Q: A tryptophan sits in a loop at this binding site, among helices that present leucines, isoleucines and acidic side chains. It belongs to a magnesium transporter MgtE N-terminal domain-containing protein from Brachyspira, and the binder is a nanobody.

The target sequence, possibly a single domain, is: MLKELLLPEIEDLIEQNQWEDISEILSLWQEAETADLITSIKKNEDKINIFKTLPKEYSIKVFPELVSIDQEHIIESMTDDEKKRIT

The starting nanobody is: QVQLQESGGGLVQAGGSLRVSCAASGRNFRLLNMAWFRQAPGKEREFLAAMNADGITQYGDSVRGRFTISRDYAKNSVDLQLDGLRPEDTAVYYCAATYAFYGMDKEETLAYWGQGTQVTVSS

Modelled complex:
């Protein structure tokens, strides 16, 4: 499965704070695949950081594919101005 | 940024074999899906083979059984073994890559391209 094989590699990039690499990799995935990866990340802080590093137009398409609890956590992390961009 | 460098092209007689290699730069080689295409003069680019990061392979119909794709993690390369070569296999051979897991047989889905290596098969 895509998620099982690639999650360790993405988690290594998170630990190394390689956010630009994560953005480059994930922005070439289908939006649902990125949403599934975010579901598998354990820490909400990491989910939020991944989402916020994505290109703006891509992230708008990813957001509706996220499970509701992840949408809630990401929204809670945002200012009112940030929320307007994705809702 | 991913950069791709092909090597191993050259002149070979019909029926011969050749191995072309594609070295990928960057720390994320293990996440790359890689493919080989070729382009003969006056023709469109043709898909030859792909290997996903998970090791799954795909072959074009015209080369199935003659070409073999493999990955070398120590050298960060993806190689294509070309066996049973014919004059019609003469082309520029291109390495391509993407992080996407779909459409590997379509050149528009590949994000990174090498500059190509010439393979010439004589009679």
């Amino acid at each position: 499965m895509l998620k099982e094989l690639l999650l360790p590699e993405i988690e290594d990039l998170i630990e190394q704070n390689q956010w630009e690499d994560i953005s480059e990799i994930l922005s070439l995935w289908q939006e649902a695949e990125t949403a599934d990866l975010i579901t598998s990340i354990k820490k909400n802080e990491d989910k939020i950081n991944i989402f916020k590093t994505l290109p703006k137009e891509y992230s708008i398409k990813v957001f509706p594919e996220l499970v509701s609890i992840d949408q809630e956590h990401i929204i809670e992390s945002m200012t009112d101005d940030e929320k307007k961009r994705i809702t | 940024q991913v950069q791709l460098q092909e090597s191993g092209g050259g002149l070979v007689q019909a029926g011969g074999s050749l191995r072309v290699s594609c070295a990928a730069s960057g720390r994320n080689f293990r996440l790359l899906n890689m493919a080989w295409f070729r382009q003969a003069p006056g023709k469109e680019r043709e898909f030859l083979a792909a290997m996903n990061a998970d090791g799954i392979t795909q072959y074009g119909d015209s080369v199935r059984g003659r070409f073999t794709i493999s990955r070398d993690y120590a050298k960060n390369s993806v190689d294509l073994q070309l066996d049973g070569l014919r004059p019609e296999d003469t082309a520029v051979y291109y390495c391509a890559a993407t992080y996407a897991f779909y459409g590997m047989d379509k050149e528009e889905t590949l994000a990174y391209w090498g500059q190509g290596t010439q393979v010439t098969v004589s009679s």

How do the two meet?

A: Every structure and outcome here is a computed prediction, with no measurement behind it. Numbering runs sequentially along each chain and follows no antibody scheme. In the binder's CDR1 loop, R27 and N28 engage target D21, while L31 rests against target L6 and E9. In CDR3, Y99 and F101 meet that tryptophan, W29, and nearby leucines, while Y112 hydrogen-bonds to target E24. This design is the first template, meaning the best so far, on which each candidate is built.

Q: What happens with A100→L/F101→H/Y112→N, all in CDR3?

A: This candidate comes out far behind in the prediction. In the template, A100 grazes target L28 and W29, F101 lies against target L2, L6 and W29, and Y112 meets target E24 and L28. The swaps add bulk at 100 and replace two large rings with smaller polar groups. The variant cannot be placed reliably on the target, and no single swap can be blamed.

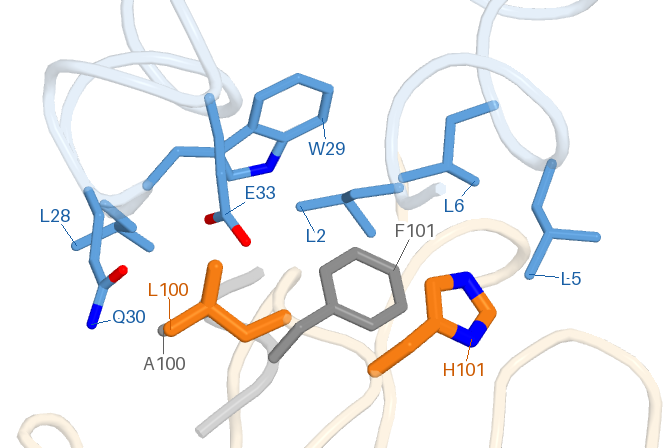
Binder swaps F101→H and A100→L, with old side chains in gray and new ones in orange, beside target residues in blue, including L2, L6, L28 and W29. In every panel, a dashed line is a polar contact in that particular model; the text goes by what most predictions agree on, which may be fewer bonds.

Q: And F101→G alone?

A: It is predicted to bind worse. Glycine has no side chain, so the ring's packing against target L2, L6 and W29 shrinks to a faint contact with L2. The likely cost is a hydrophobic patch left uncovered.

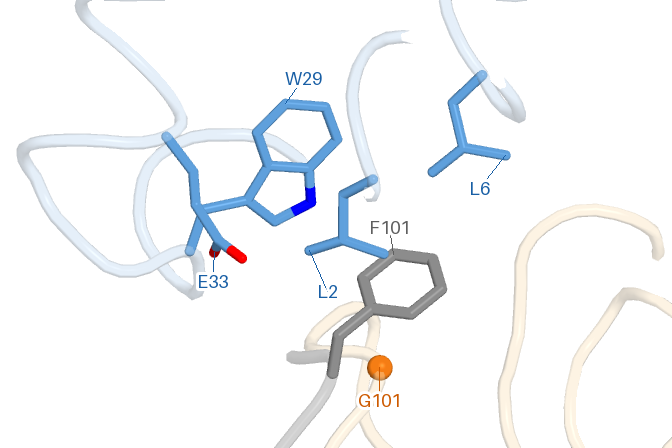
Binder swap F101→G with target L2, L6, W29 and E33.

Q: How about N28→H/Y99→N/Y112→A, spanning CDR1 and CDR3?

A: The predicted effect is strongly negative. Binder N28 normally hydrogen-bonds to target D21 and leans on I25. Y99 spreads over target E24, I25 and L28, with a backbone hydrogen bond to W29, and Y112 also covers target E24 and L28. Losing both tyrosines plausibly strips away much of that packing, but no dependable complex emerges, and the histidine may contribute too.

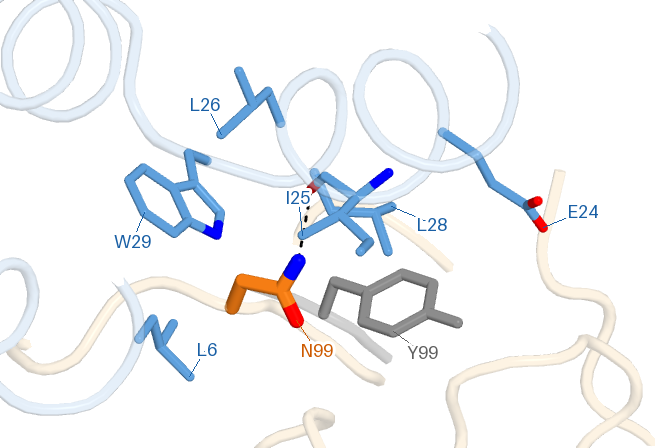
Binder swap Y99→N with target residues including E24, I25, L28 and W29.

Q: What does F101→P do?

A: It comes out about level in the prediction, so the template stays. Proline keeps the contact with target L2 but gives up L6 and W29. Elsewhere, binder Y102 gains a hydrogen bond to the backbone of target Q30, and binder L31 loses its packing against target L6. An aromatic ring thus seems dispensable at 101. Proline's nonpolar ring or its stiffening of the loop may supply something glycine cannot.

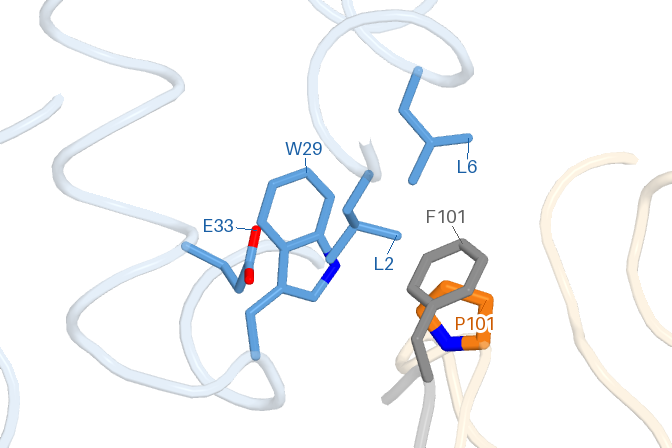
Binder swap F101→P with target L2, L6, W29 and E33.

Q: What about R27→Y/R30→Y/L31→I in CDR1?

A: These swaps are expected to reduce affinity sharply. In the template, R27 forms a salt bridge with target D21 and a hydrogen bond with Q18, R30 brushes target E9, and L31 sits against target L6 and E9. Removing two positive charges beside acidic residues is a plausible cost, although isoleucine also changes the shape at 31. The variant's position is too uncertain to show new contacts.

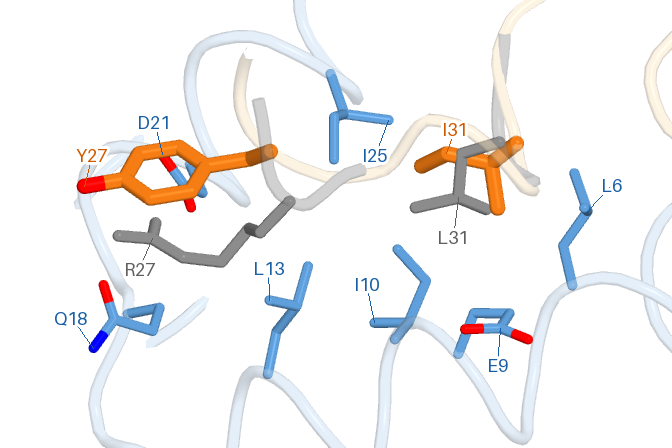
Binder swaps R27→Y and L31→I, overlaid on the template's pose, with target residues including L6, E9, Q18 and D21.

Q: How does T98→H in CDR3 fare?

A: It is predicted to destabilize the complex severely. Threonine only skims target L28, yet with histidine there is no reliable bound arrangement. The contacts do not explain so large an effect. Perhaps the bigger side chain disturbs the shape of CDR3.

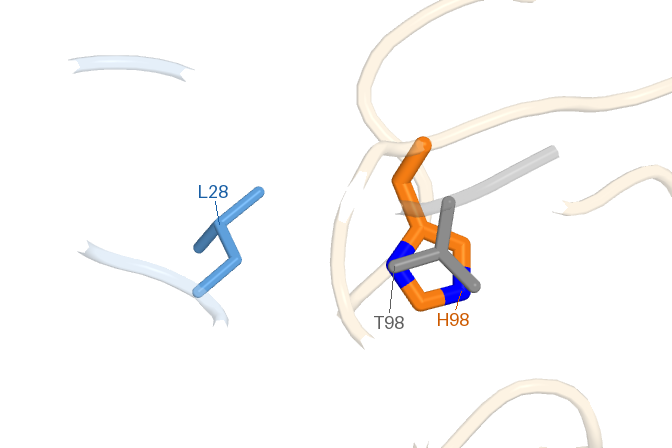
Binder swap T98→H with target L28.

Q: And T98→I/F101→M/Y112→H?

A: That candidate is predicted to bind far worse. It alters the threonine beside target L28, the phenylalanine on target L2, L6 and W29, and the tyrosine bonded to target E24. No trustworthy pose shows what replaces those contacts. The result fits a sensitive position 98, but either other swap could be responsible.

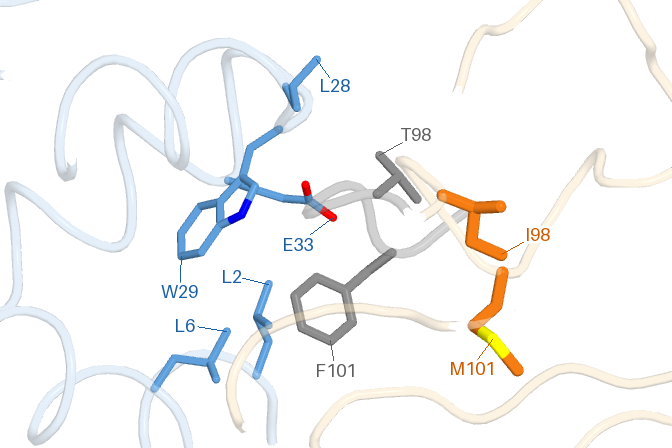
Binder swaps F101→M and T98→I, overlaid on the template's pose, with target L2, L6, L28, W29 and E33.

Q: What comes of A53→V in CDR2?

A: It comes out ahead in the prediction and becomes the template. Alanine lightly touches target L6, and valine extends that light touch to L5. A somewhat larger nonpolar side chain probably suits these helical leucines, though the contacts remain faint.

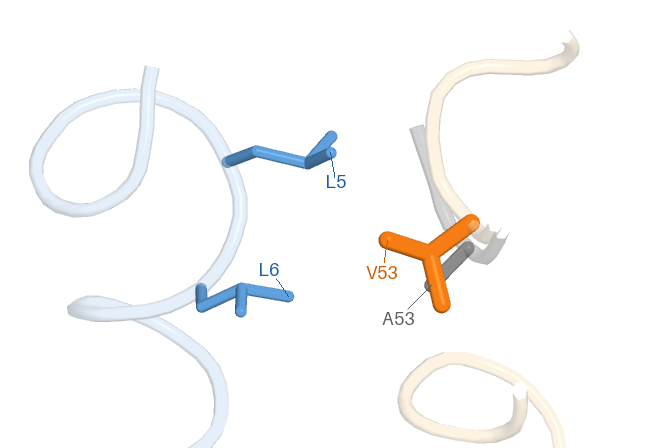
Binder swap A53→V with target L5 and L6.

Q: What about V53→N at the same position?

A: Affinity is expected to fall steeply, so valine stays. Asparagine grazes only target L6. Binder L31 also loses its packing against target L6 and I25, although binder R27 gains a hydrogen bond to target Q18. Since asparagine is close to valine in size, the likely problem is a polar amide facing leucines.

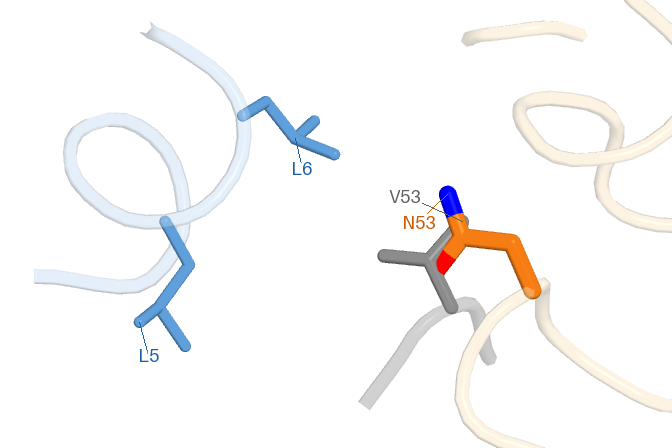
Binder swap V53→N with target L5 and L6.

Q: How does R27→D/F101→W/Y102→S compare?

A: It falls far behind in the prediction. In this template, R27 hydrogen-bonds to target Q16, lies against Q18 and pairs with D21. Aspartate holds no lasting contact, and target D21 may repel it. Serine loses the packing Y102 has with target Q30. Tryptophan at 101 keeps target L2, L6 and W29, trading E33 for L5. The charge reversal is a reasonable suspect, but it is not tested alone.

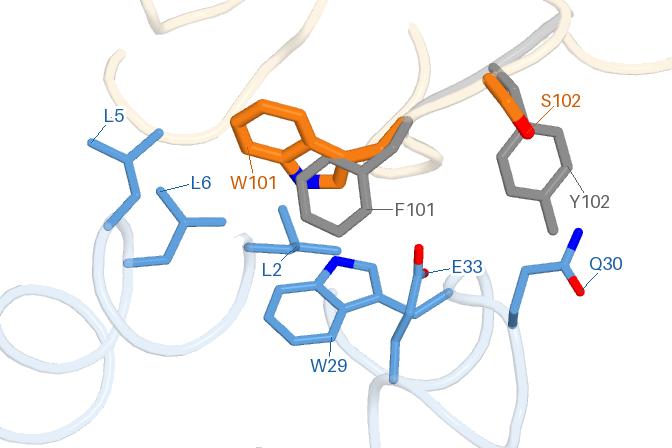
Binder swaps F101→W and Y102→S with target L2, L5, L6, W29, Q30 and E33.

Q: And A100→R?

A: The predicted effect is negative. Arginine settles against target L28, which alanine only brushes, so the added contact does not explain the result. A long, charged side chain may be awkward beside a leucine, or it may crowd the loop.

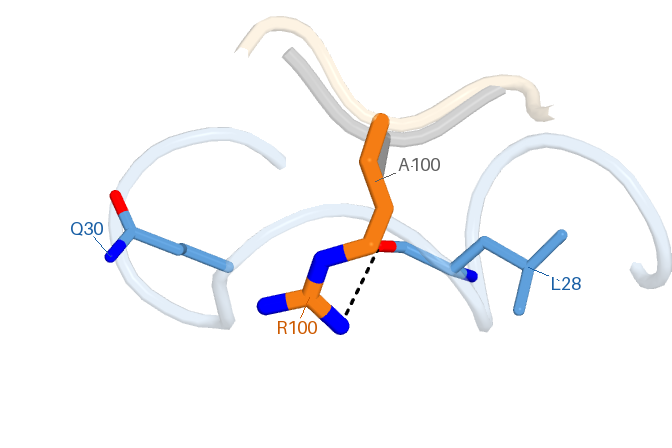
Binder swap A100→R with target L28 and Q30.

Q: What happens with Y99→N/Y102→V/A111→F?

A: This set is predicted to destabilize the complex greatly. It removes the Y99 ring from target E24, I25 and L28, shortens the residue on target Q30, and adds bulk where A111 just reaches target L28. No convincing pose results. Both candidates containing Y99→N fare very poorly, which suggests that tyrosine matters, though both carry other swaps.

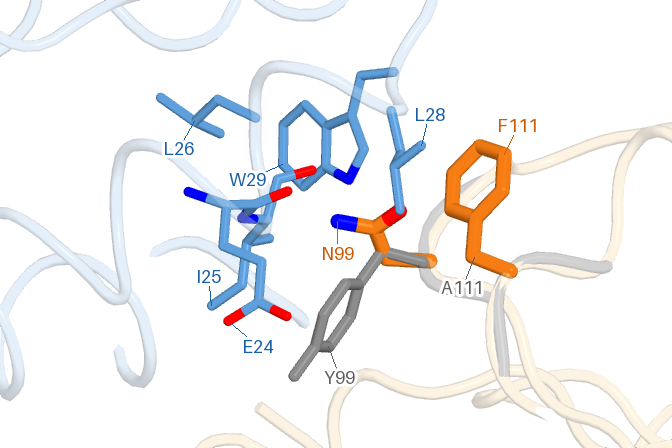
Binder swaps Y99→N and A111→F, overlaid on the template's pose, with target residues including E24, I25, L28 and W29.

Q: What does L31→F do in CDR1?

A: It is expected to enhance affinity, and it joins V53 in the template. Leucine contacts target L6, E9 and I25. Phenylalanine keeps these and also reaches target I10 and L13, while binder N28 gains packing against target D21. The larger ring appears to fill a hydrophobic space between the target's helices more completely.

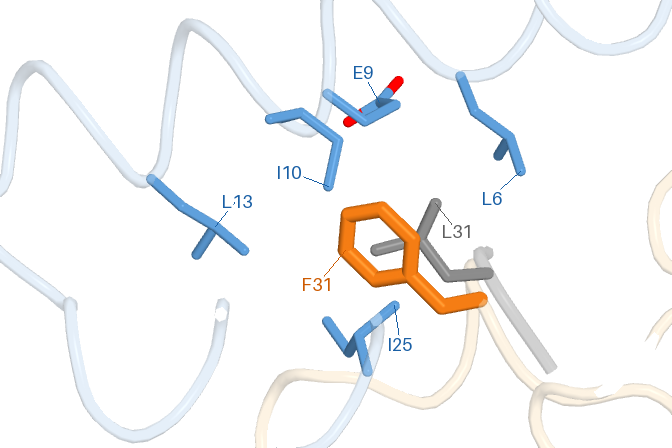
Binder swap L31→F with target L6, E9, I10, L13 and I25.

Q: How about N52→Y/A100→G/T109→N?

A: The prediction is essentially unchanged, and the template is kept. Positions 52 in CDR2 and 109 in CDR3 have no persistent contact with the target before or after. Glycine at 100 grazes target W29 as well as the L28 that alanine brushes, so the interface differs little.

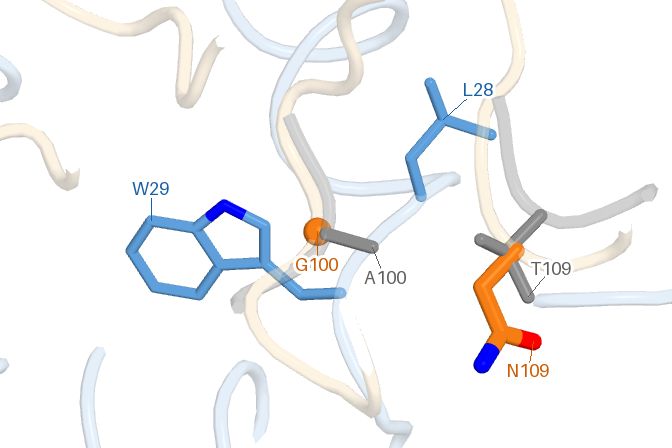
Binder swaps A100→G and T109→N with target L28 and W29.

Q: And I56→T/A100→G/Y102→G?

A: This candidate is predicted to bind better, and all three swaps enter the template. Position 56 in CDR2 makes no stable contact either way, G100 again adds a light touch on target W29, and G102 gives up the tyrosine's hydrogen bond and packing with target Q30. These contacts do not account for the gain. Glycines flanking F101 might let the loop settle more comfortably, but the credit belongs to the whole set.

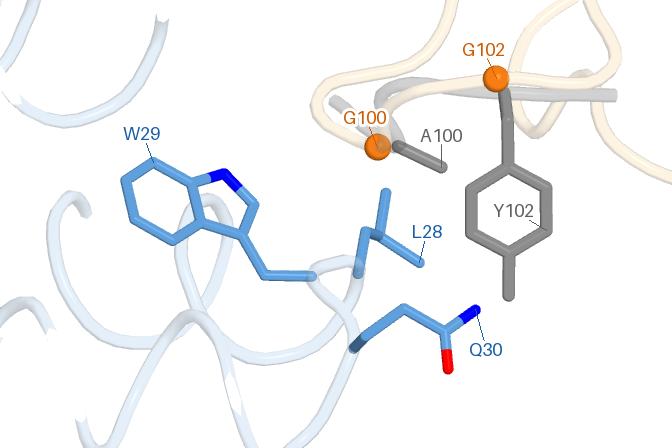
Binder swaps Y102→G and A100→G with target L28, W29 and Q30.

Q: What about M34→F in CDR1?

A: The predicted effect is about neutral, so methionine stays. Neither side chain engages the target consistently, which fits the lack of change.

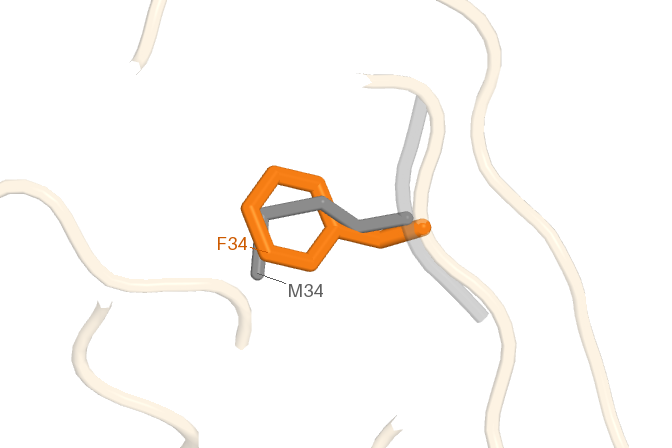
Binder swap M34→F, with no target residue near enough to draw.

Q: Which design is best overall?

A: The template carrying L31→F/A53→V/I56→T/A100→G/Y102→G. It comes out far ahead of the start in the prediction, with a confidently modelled interface.

Its sequence is: QVQLQESGGGLVQAGGSLRVSCAASGRNFRFLNMAWFRQAPGKEREFLAAMNVDGTTQYGDSVRGRFTISRDYAKNSVDLQLDGLRPEDTAVYYCAATYGFGGMDKEETLAYWGQGTQVTVSS

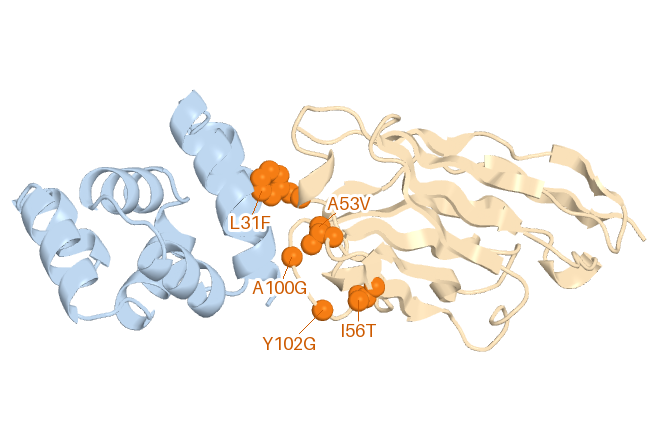
The whole final complex, with the target in pale blue, the binder in pale orange and side chains that differ from the start as orange spheres.

Q: So what does this target want from a binder?

A: The predictions favor nonpolar cover for its helical leucines and isoleucines, bordered by polar partners for its acidic residues. Single swaps give the clearest support to phenylalanine at binder position 31, reaching target I10 and L13, and valine at 53, beside target L6. Binder F101 covers target L2, L6, W29 and E33, although proline does about as well in the starting design.

In the final model, binder Y99 and Y112 lie over target L28 and hydrogen-bond to target W29 and E24, respectively. Binder R27 and N28 hold target D21, binder R30 forms a salt bridge with target E9, and binder D54 rests on target L2. These look worth keeping, though none is tested alone.

The predictions disfavor asparagine at binder position 53, histidine at 98, arginine at 100 and glycine at 101. They also go against combinations that remove the CDR1 arginines or the tyrosines at 99 and 112.